Single substitutions in a nanobody modelled against a D-aminoacyl-tRNA deacylase

The target is a D-aminoacyl-tRNA deacylase from Percomorphaceae, possibly one domain of the full protein: MYDFRSTSHVCTTLCWSLTWNSNKTDSCLLQARTVIQQCSHAKIKLKPAVDGADAQWAEVGQGLVVYVCFFHGATEDVTNEMANTLMTTRLFRKHSGHCVSLLDLPGSILFVPQDSLLGKPAPNRRMQYKGGCELWWGAQLFSSLVSACRELMTGSAKCTNAGVKVEHGLYGRKQEIALNSVEPQSVLLEF

The starting binder is a nanobody, numbered sequentially along its chain: QVQLVESGGGSVQAGGSLRLSCAASGQISSIDYMGWFRQAPGKEREGVAALDLNNGKTYYADSVKGRFTVSLDNAKNTVYLQMNSLKPEDTALYYCAALDLDAPSPDGLPNQFYWGQGTQVTVSA

In silico complex, binder last:
Amino acid sequence: MYDFRSTSHVCTTLCWSLTWNSNKTDSCLLQARTVIQQCSHAKIKLKPAVDGADAQWAEVGQGLVVYVCFFHGATEDVTNEMANTLMTTRLFRKHSGHCVSLLDLPGSILFVPQDSLLGKPAPNRRMQYKGGCELWWGAQLFSSLVSACRELMTGSAKCTNAGVKVEHGLYGRKQEIALNSVEPQSVLLEF
Amino acid sequence: QVQLVESGGGSVQAGGSLRLSCAASGQISSIDYMGWFRQAPGKEREGVAALDLNNGKTYYADSVKGRFTVSLDNAKNTVYLQMNSLKPEDTALYYCAALDLDAPSPDGLPNQFYWGQGTQVTVSA
Repeated sequence: MYDFRSTSHVCTTLCWSLTWNSNKTDSCLLQARTVIQQCSHAKIKLKPAVDGADAQWAEVGQGLVVYVCFFHGATEDVTNEMANTLMTTRLFRKHSGHCVSLLDLPGSILFVPQDSLLGKPAPNRRMQYKGGCELWWGAQLFSSLVSACRELMTGSAKCTNAGVKVEHGLYGRKQEIALNSVEPQSVLLEF
Repeated sequence: QVQLVESGGGSVQAGGSLRLSCAASGQISSIDYMGWFRQAPGKEREGVAALDLNNGKTYYADSVKGRFTVSLDNAKNTVYLQMNSLKPEDTALYYCAALDLDAPSPDGLPNQFYWGQGTQVTVSA
């Protein structure tokens, strides 16, 4: 999918998407699906409030929210590819008109496990949710993805100096999320 | 605090069998899954087999289905991996793992995994 703003300001995302799509001629190898949104602030509830204790939230400022699911057959290699793509693609337009990556913004990122991304409409007008990996394996892939992103941030002095971070929900659980965005620019990325 | 101790690794010729054991101790009542991962030199770690401790269902990687069997001895809190019809491609460091889906990681990793030290399996042609 193209993310058009203007031809003079189109980041390298178009070239990457075309290269990626040409490599997907083996259609049985879809490993992961993400929807990404730009945000000014986002948080996900990790634990509800209980008697005498406040709810626990993971929270990020400016950056990305990434909804993610993994398909049966996904390997740990895909999480490194996902991390590199999410962190280094020039998604953010500066006032100067130049596009920068999350690492160069710099920005934070919130990962949200989202099994509903497996969904497709069926002929009987019901949703089908098929092809997902087992919870055991999906939890490991999700953990590997978060770790890979943290490694990339740790390698960036700009990110470290700004105090940006990788936050995430709990894999396998439905969780409350709040997102604030002026222009989310929702993008589907498949791996 | 869960501790996992693997044993049973070794060298075997192709077509042979090995049985790996993983003894669990500590606060094991909250563990949802136990199972096995492996990592060959220069390759990524991959899931091999798992057992859902709540309902007894088992899961296998396609590459080992029909050859490997995971099982549990409840009395000893020990998970086994019976590996039959071994191939050179099965050569790897095998890790026992336990997963608690409800425990957030202390340092922001999702879901608490506990890992054993690993036991080497080598299958010669």

The site combines a helical stretch of the target, running from Leu135 through Trp136 to Arg150, with the strand residue His168 and a loop carrying Leu170, Tyr171 and Arg173. The binder meets it with all three CDRs and part of its framework. All structures and binding changes described here are computed, and none is measured. Each candidate carries one substitution and is compared with the parent, the best design up to that point.

G35F, in CDR1, is predicted to weaken binding. The binder's Gly35 only grazes the target's Trp136, and the candidate has no reliable bound pose. A phenyl ring may need more room than exists there.

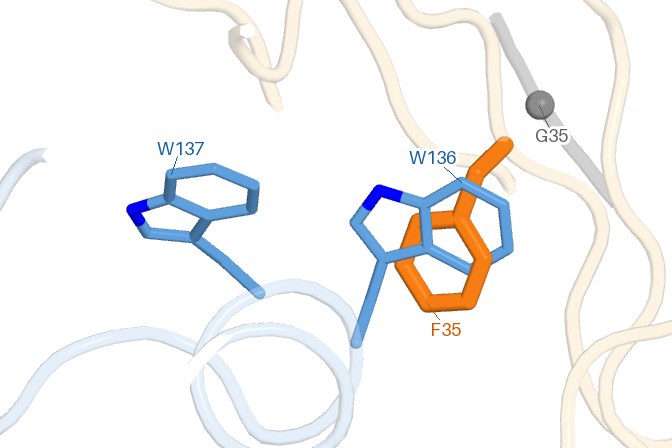
G35F is overlaid on the parent's pose near Trp136 and Trp137, with the old side chain gray, the new one orange and target residues blue. The close-ups each come from a single predicted structure, whose polar contacts are dashed; the discussion ignores those that don't recur across predictions.

Introducing A50K in CDR2 is expected to make binding much weaker. Ala50 rests against the target's Trp136, whereas the lysine candidate cannot be placed with confidence. A long, charged side chain probably suits this close nonpolar contact poorly.

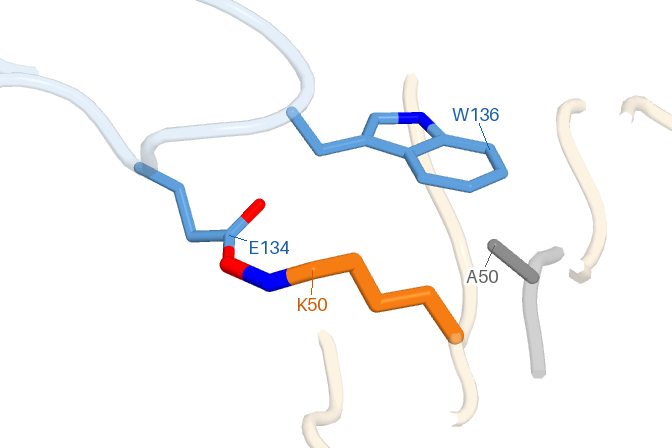
A50K is shown with the target's Glu134 and Trp136.

The L99I candidate, altered in CDR3, appears in the model to bind about as strongly as the parent, which is retained. Leu99 contacts the target's Trp136 and Ala139, and isoleucine keeps only Trp136. The alanine contact therefore seems dispensable.

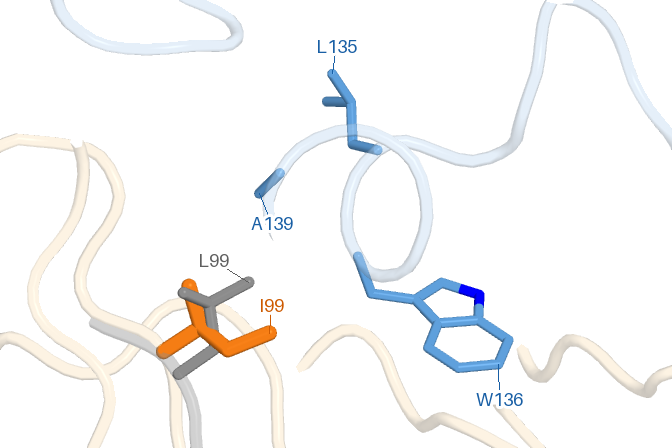
L99I is shown with the target's Leu135, Trp136 and Ala139.

For L99M, the predicted verdict is a large loss. Leucine's fit against Trp136 and Ala139 gives way to an uncertain pose. Methionine is also hydrophobic, but it is unbranched and more flexible, so shape may matter as well as polarity.

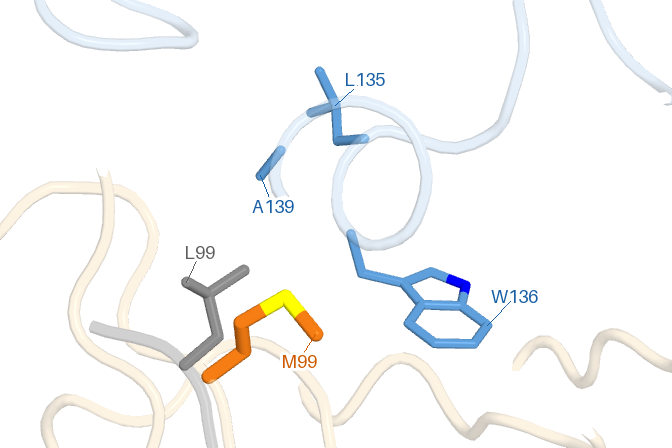
L99M is shown beside the target's Leu135, Trp136 and Ala139.

With L99R, modelled binding should be far weaker, and no dependable pose emerges. Arginine would bring extra length and a charge to the nonpolar surface that leucine covers.

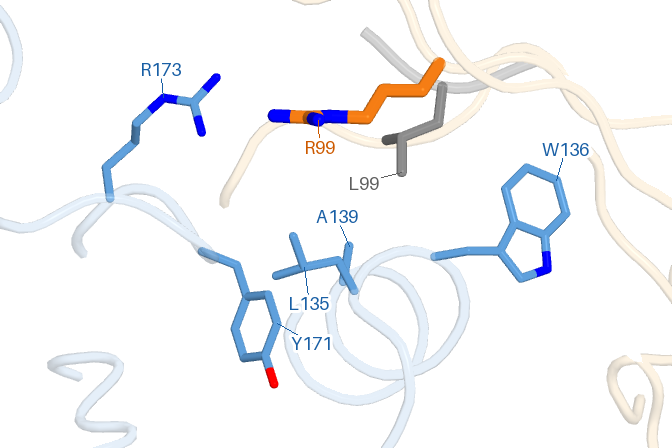
L99R is overlaid on the parent's pose near the target's Leu135, Trp136, Ala139 and Arg173.

The N111R candidate is predicted to bind much less strongly than the parent. Asn111, in CDR3, lies against the target's Tyr171, and arginine leaves the complex poorly defined. Its length or charge may be hard to accommodate there.

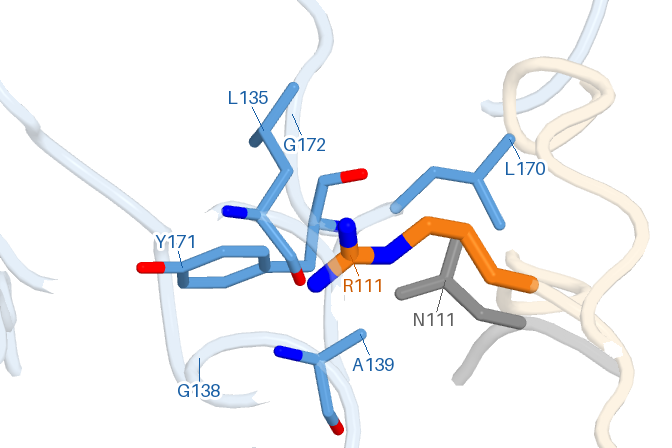
N111R is overlaid on the parent's pose near the target's Ala139, Leu170 and Tyr171.

Y59R, in CDR2, registers as a computed loss. Tyr59 sits against the target's Glu134. Although arginine could in principle pair with that acid, no credible pose results, suggesting that the ring's packing is worth more than the opposite charge.

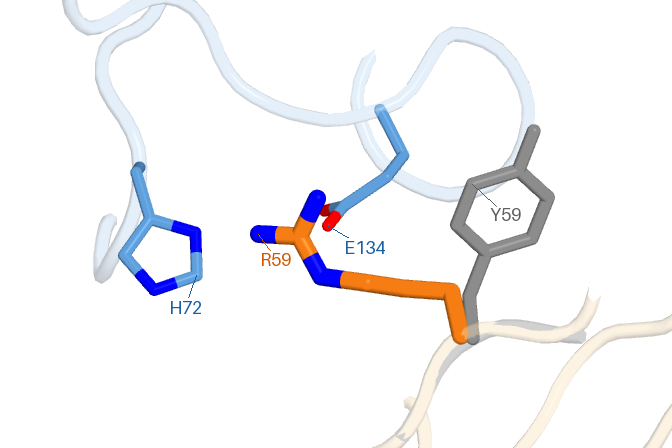
Y59R is overlaid on the parent's pose near the target's His72 and Glu134.

Making the N111G substitution is expected to weaken binding greatly. Glycine removes the side chain that meets the target's Tyr171, and the pose becomes uncertain. Excess bulk thus cannot be the only way to upset this position.

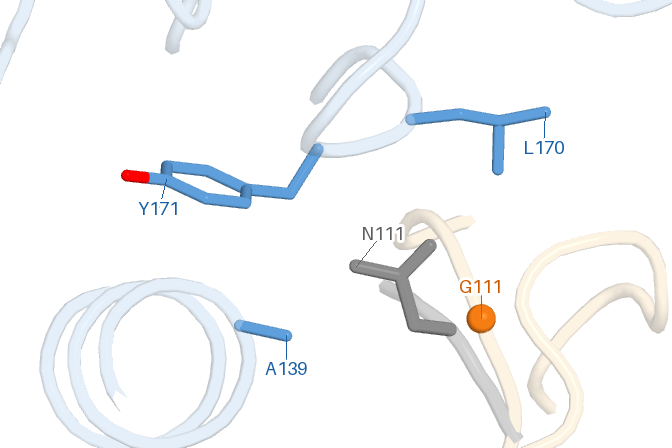
N111G is overlaid on the parent's pose near the target's Ala139, Leu170 and Tyr171.

The N111V candidate also seems, by prediction, to bind far less strongly than the parent, again without a settled pose. Valine is near asparagine in size but nonpolar and branched close to the backbone. Together, these variants suggest that asparagine's particular shape or amide group is needed beside Tyr171.

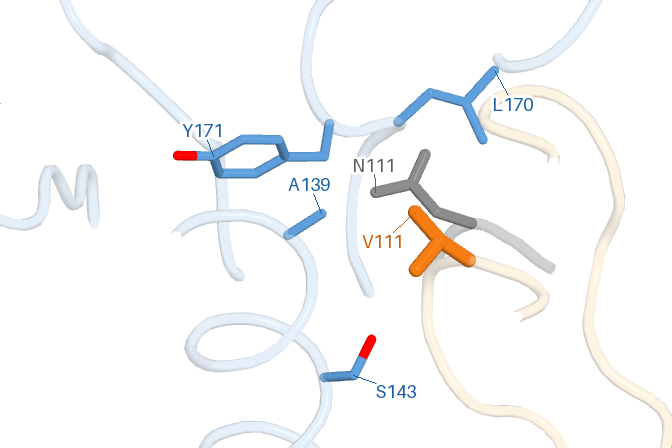
N111V is shown with the target's Ala139, Ser143, Leu170 and Tyr171.

For A97G, at the base of CDR3, the calculation returns a loss. Ala97 has no consistent contact with the target, and the candidate has no trustworthy pose, so the contacts do not explain the result.

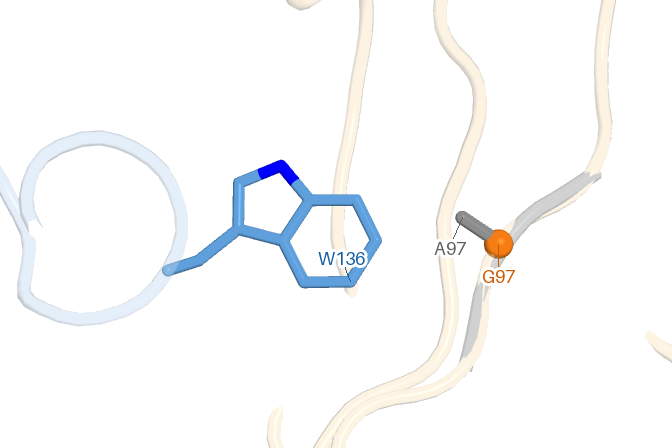
A97G is overlaid on the parent's pose near the target's Trp136.

Introducing L99F should make predicted binding much weaker. The aromatic ring yields no convincing pose where leucine meets the target's Trp136 and Ala139. Since only isoleucine is tolerated among the replacements, the position appears to need a branched aliphatic group of leucine's size.

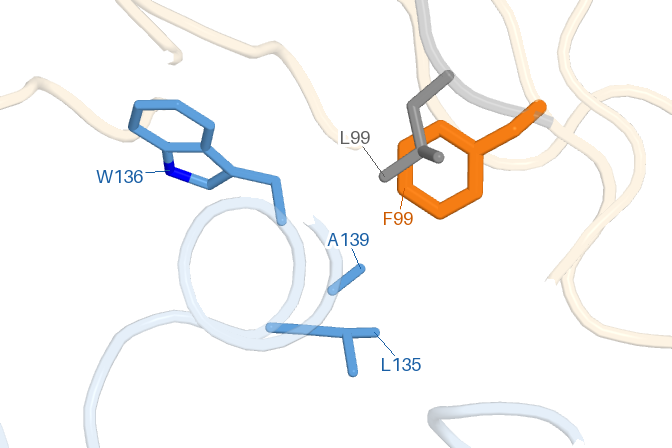
L99F is shown with the target's Leu135, Trp136 and Ala139.

The A103G candidate, changed in CDR3, is modelled to bind more strongly than the parent and replaces it. Ala103 makes no lasting target contact and glycine merely brushes Leu170, but the pose shifts. The binder's Pro110 gains a backbone hydrogen bond to His168, while its Gln112 settles against Leu170 and hydrogen-bonds to the backbone of Tyr171. In exchange, Gly108 loses its backbone bonds to Arg150 and His168, and Pro110 leaves Phe142. Glycine's flexibility plausibly lets the loop reseat itself.

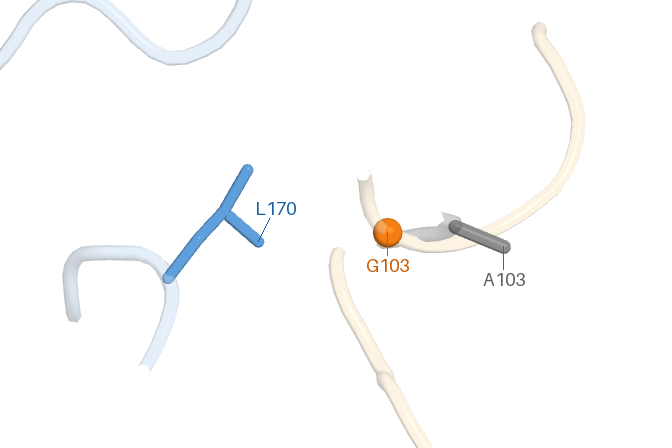
A103G is shown with the target's Leu170.

Q112E, made on this new parent, gives a large predicted loss. Gln112 contacts the target's Leu170 and Tyr171 and bonds to the latter's backbone, but glutamate produces no reliable pose. It has nearly the same shape, so its charge or its inability to donate a hydrogen bond is the likely cause.

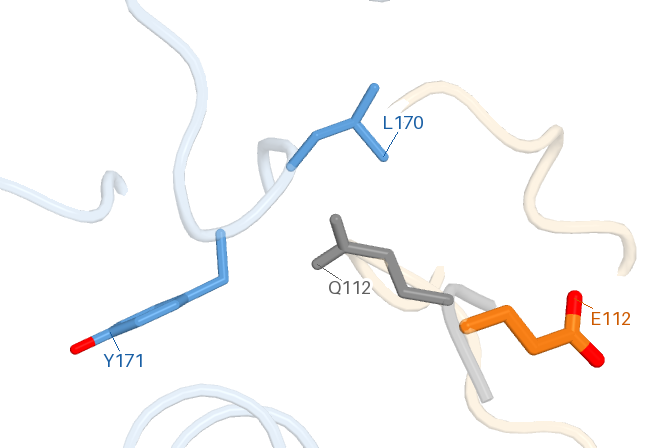
Q112E is overlaid on the parent's pose near the target's Leu170 and Tyr171.

Adding D102N is expected to make binding far weaker. Asp102, in CDR3, forms a salt bridge with the target's Arg173, and the asparagine candidate cannot be positioned with any certainty. Because size barely changes, the negative charge appears to be what counts.

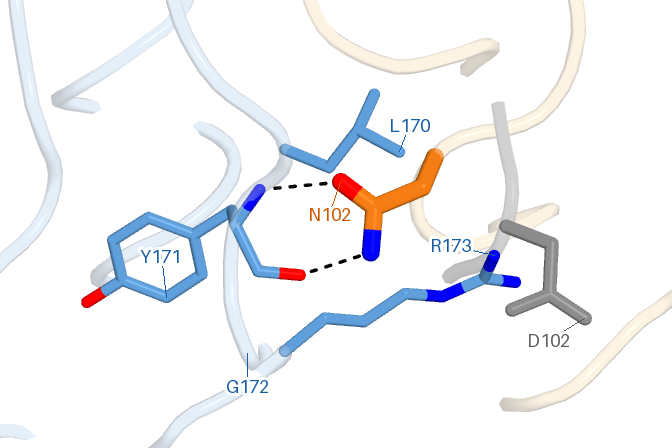
D102N is shown with the target's Leu170, Tyr171, Gly172 and Arg173.

The Y33L candidate, altered in CDR1, is predicted to bind more strongly than the parent and is carried forward with A103G. Tyrosine and leucine both contact the target's Leu135 and Trp136, so the differences lie nearby. The binder's Asp32 gains a salt bridge with Arg173, its Trp36 a backbone hydrogen bond to Trp136, and its Tyr59 a contact with Leu135. The smaller side chain may let the surfaces approach more closely.

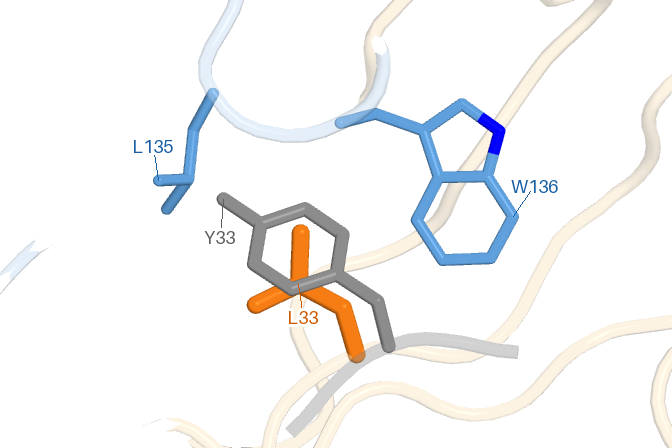
Y33L is shown with the target's Leu135 and Trp136.

For P104V, in CDR3, the computed verdict is a gain, and the candidate becomes the parent. Pro104 has no persistent target contact at this stage, whereas valine rests on His168. The binder's Gly108 recovers its backbone bond to His168, and Leu109 meets Val146 and Ser147. Meanwhile, Leu99 leaves Ala139, and Gln112 gives up Leu170 and its bond to Tyr171. The new nonpolar contacts, perhaps aided by a less constrained backbone, seem to outweigh these losses.

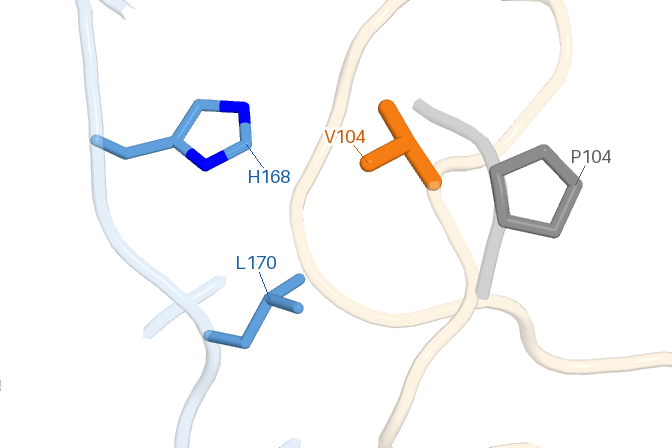
P104V is shown with the target's His168 and Leu170.

Introducing L33W is predicted to weaken binding sharply. Tryptophan still touches the target's Leu135 and Trp136, but the binder loses the bond from Trp36 to Trp136, the contact of Tyr59 with Leu135, and a hydrogen bond from Asp62 to His72. With leucine preferred to both tyrosine and tryptophan, a bulky ring here probably holds neighbouring residues away from the target.

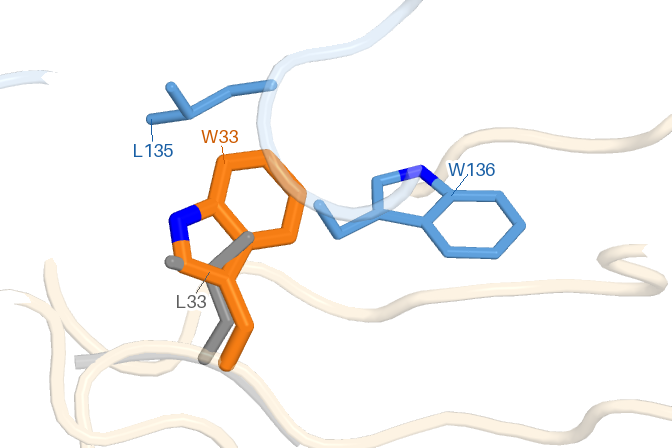
L33W is shown beside the target's Leu135 and Trp136.

The G108R candidate, changed in CDR3, is expected to bind less strongly than the parent. Arginine keeps glycine's backbone bonds to the target's Arg150 and His168 and adds a salt bridge with Glu167, while the binder's Trp115 reaches Gln140. However, the new charge sits close to Arg150, and the binder's Val104 and Leu109 lose His168 and Val146, respectively. Repulsion and poorer packing presumably cost more than the salt bridge returns.

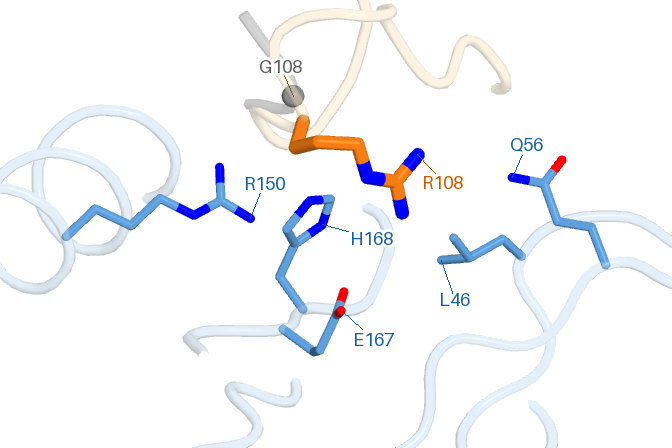
G108R is shown with the target's Arg150, Glu167 and His168.

The best design is Y33L/A103G/P104V, which has a confidently modelled interface and is predicted to bind far better than the starting nanobody: QVQLVESGGGSVQAGGSLRLSCAASGQISSIDLMGWFRQAPGKEREGVAALDLNNGKTYYADSVKGRFTVSLDNAKNTVYLQMNSLKPEDTALYYCAALDLDGVSPDGLPNQFYWGQGTQVTVSA

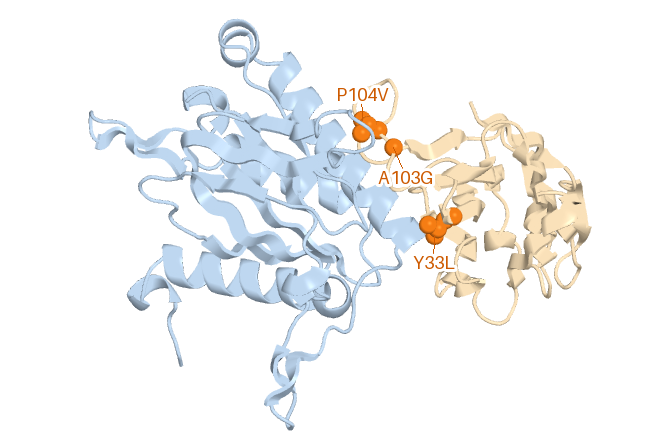
The final complex is shown with the target pale blue, the binder pale orange and the substituted side chains as orange spheres.

The predictions favor a binder that fits closely around the target's Trp136 and Leu135. The aromatic Phe37 and Phe113 contribute to this surface, alongside leucine at binder position 33, leucine or isoleucine at 99, and small residues at 35 and 50. Tyr59 is best kept against the target's Glu134 and Leu135, and Ala97, which touches Trp136 in the final model, is preferred to glycine. The target's Arg173 calls for negative charge, supplied by Asp102 and joined by Asp32. Around His168, Val146 and Tyr171, the models favor glycine at binder positions 103 and 108, valine at 104, and the neutral amides Asn111 and Gln112, with Leu109 and Pro110 lying on the helix.

The same predictions argue against large rings at binder positions 33, 35 and 99, methionine at 99, neutralizing Asp102, and an acid at 112. They also disfavor every positive charge tried, at 50, 59, 99, 108 and 111, even where a target acid lies nearby.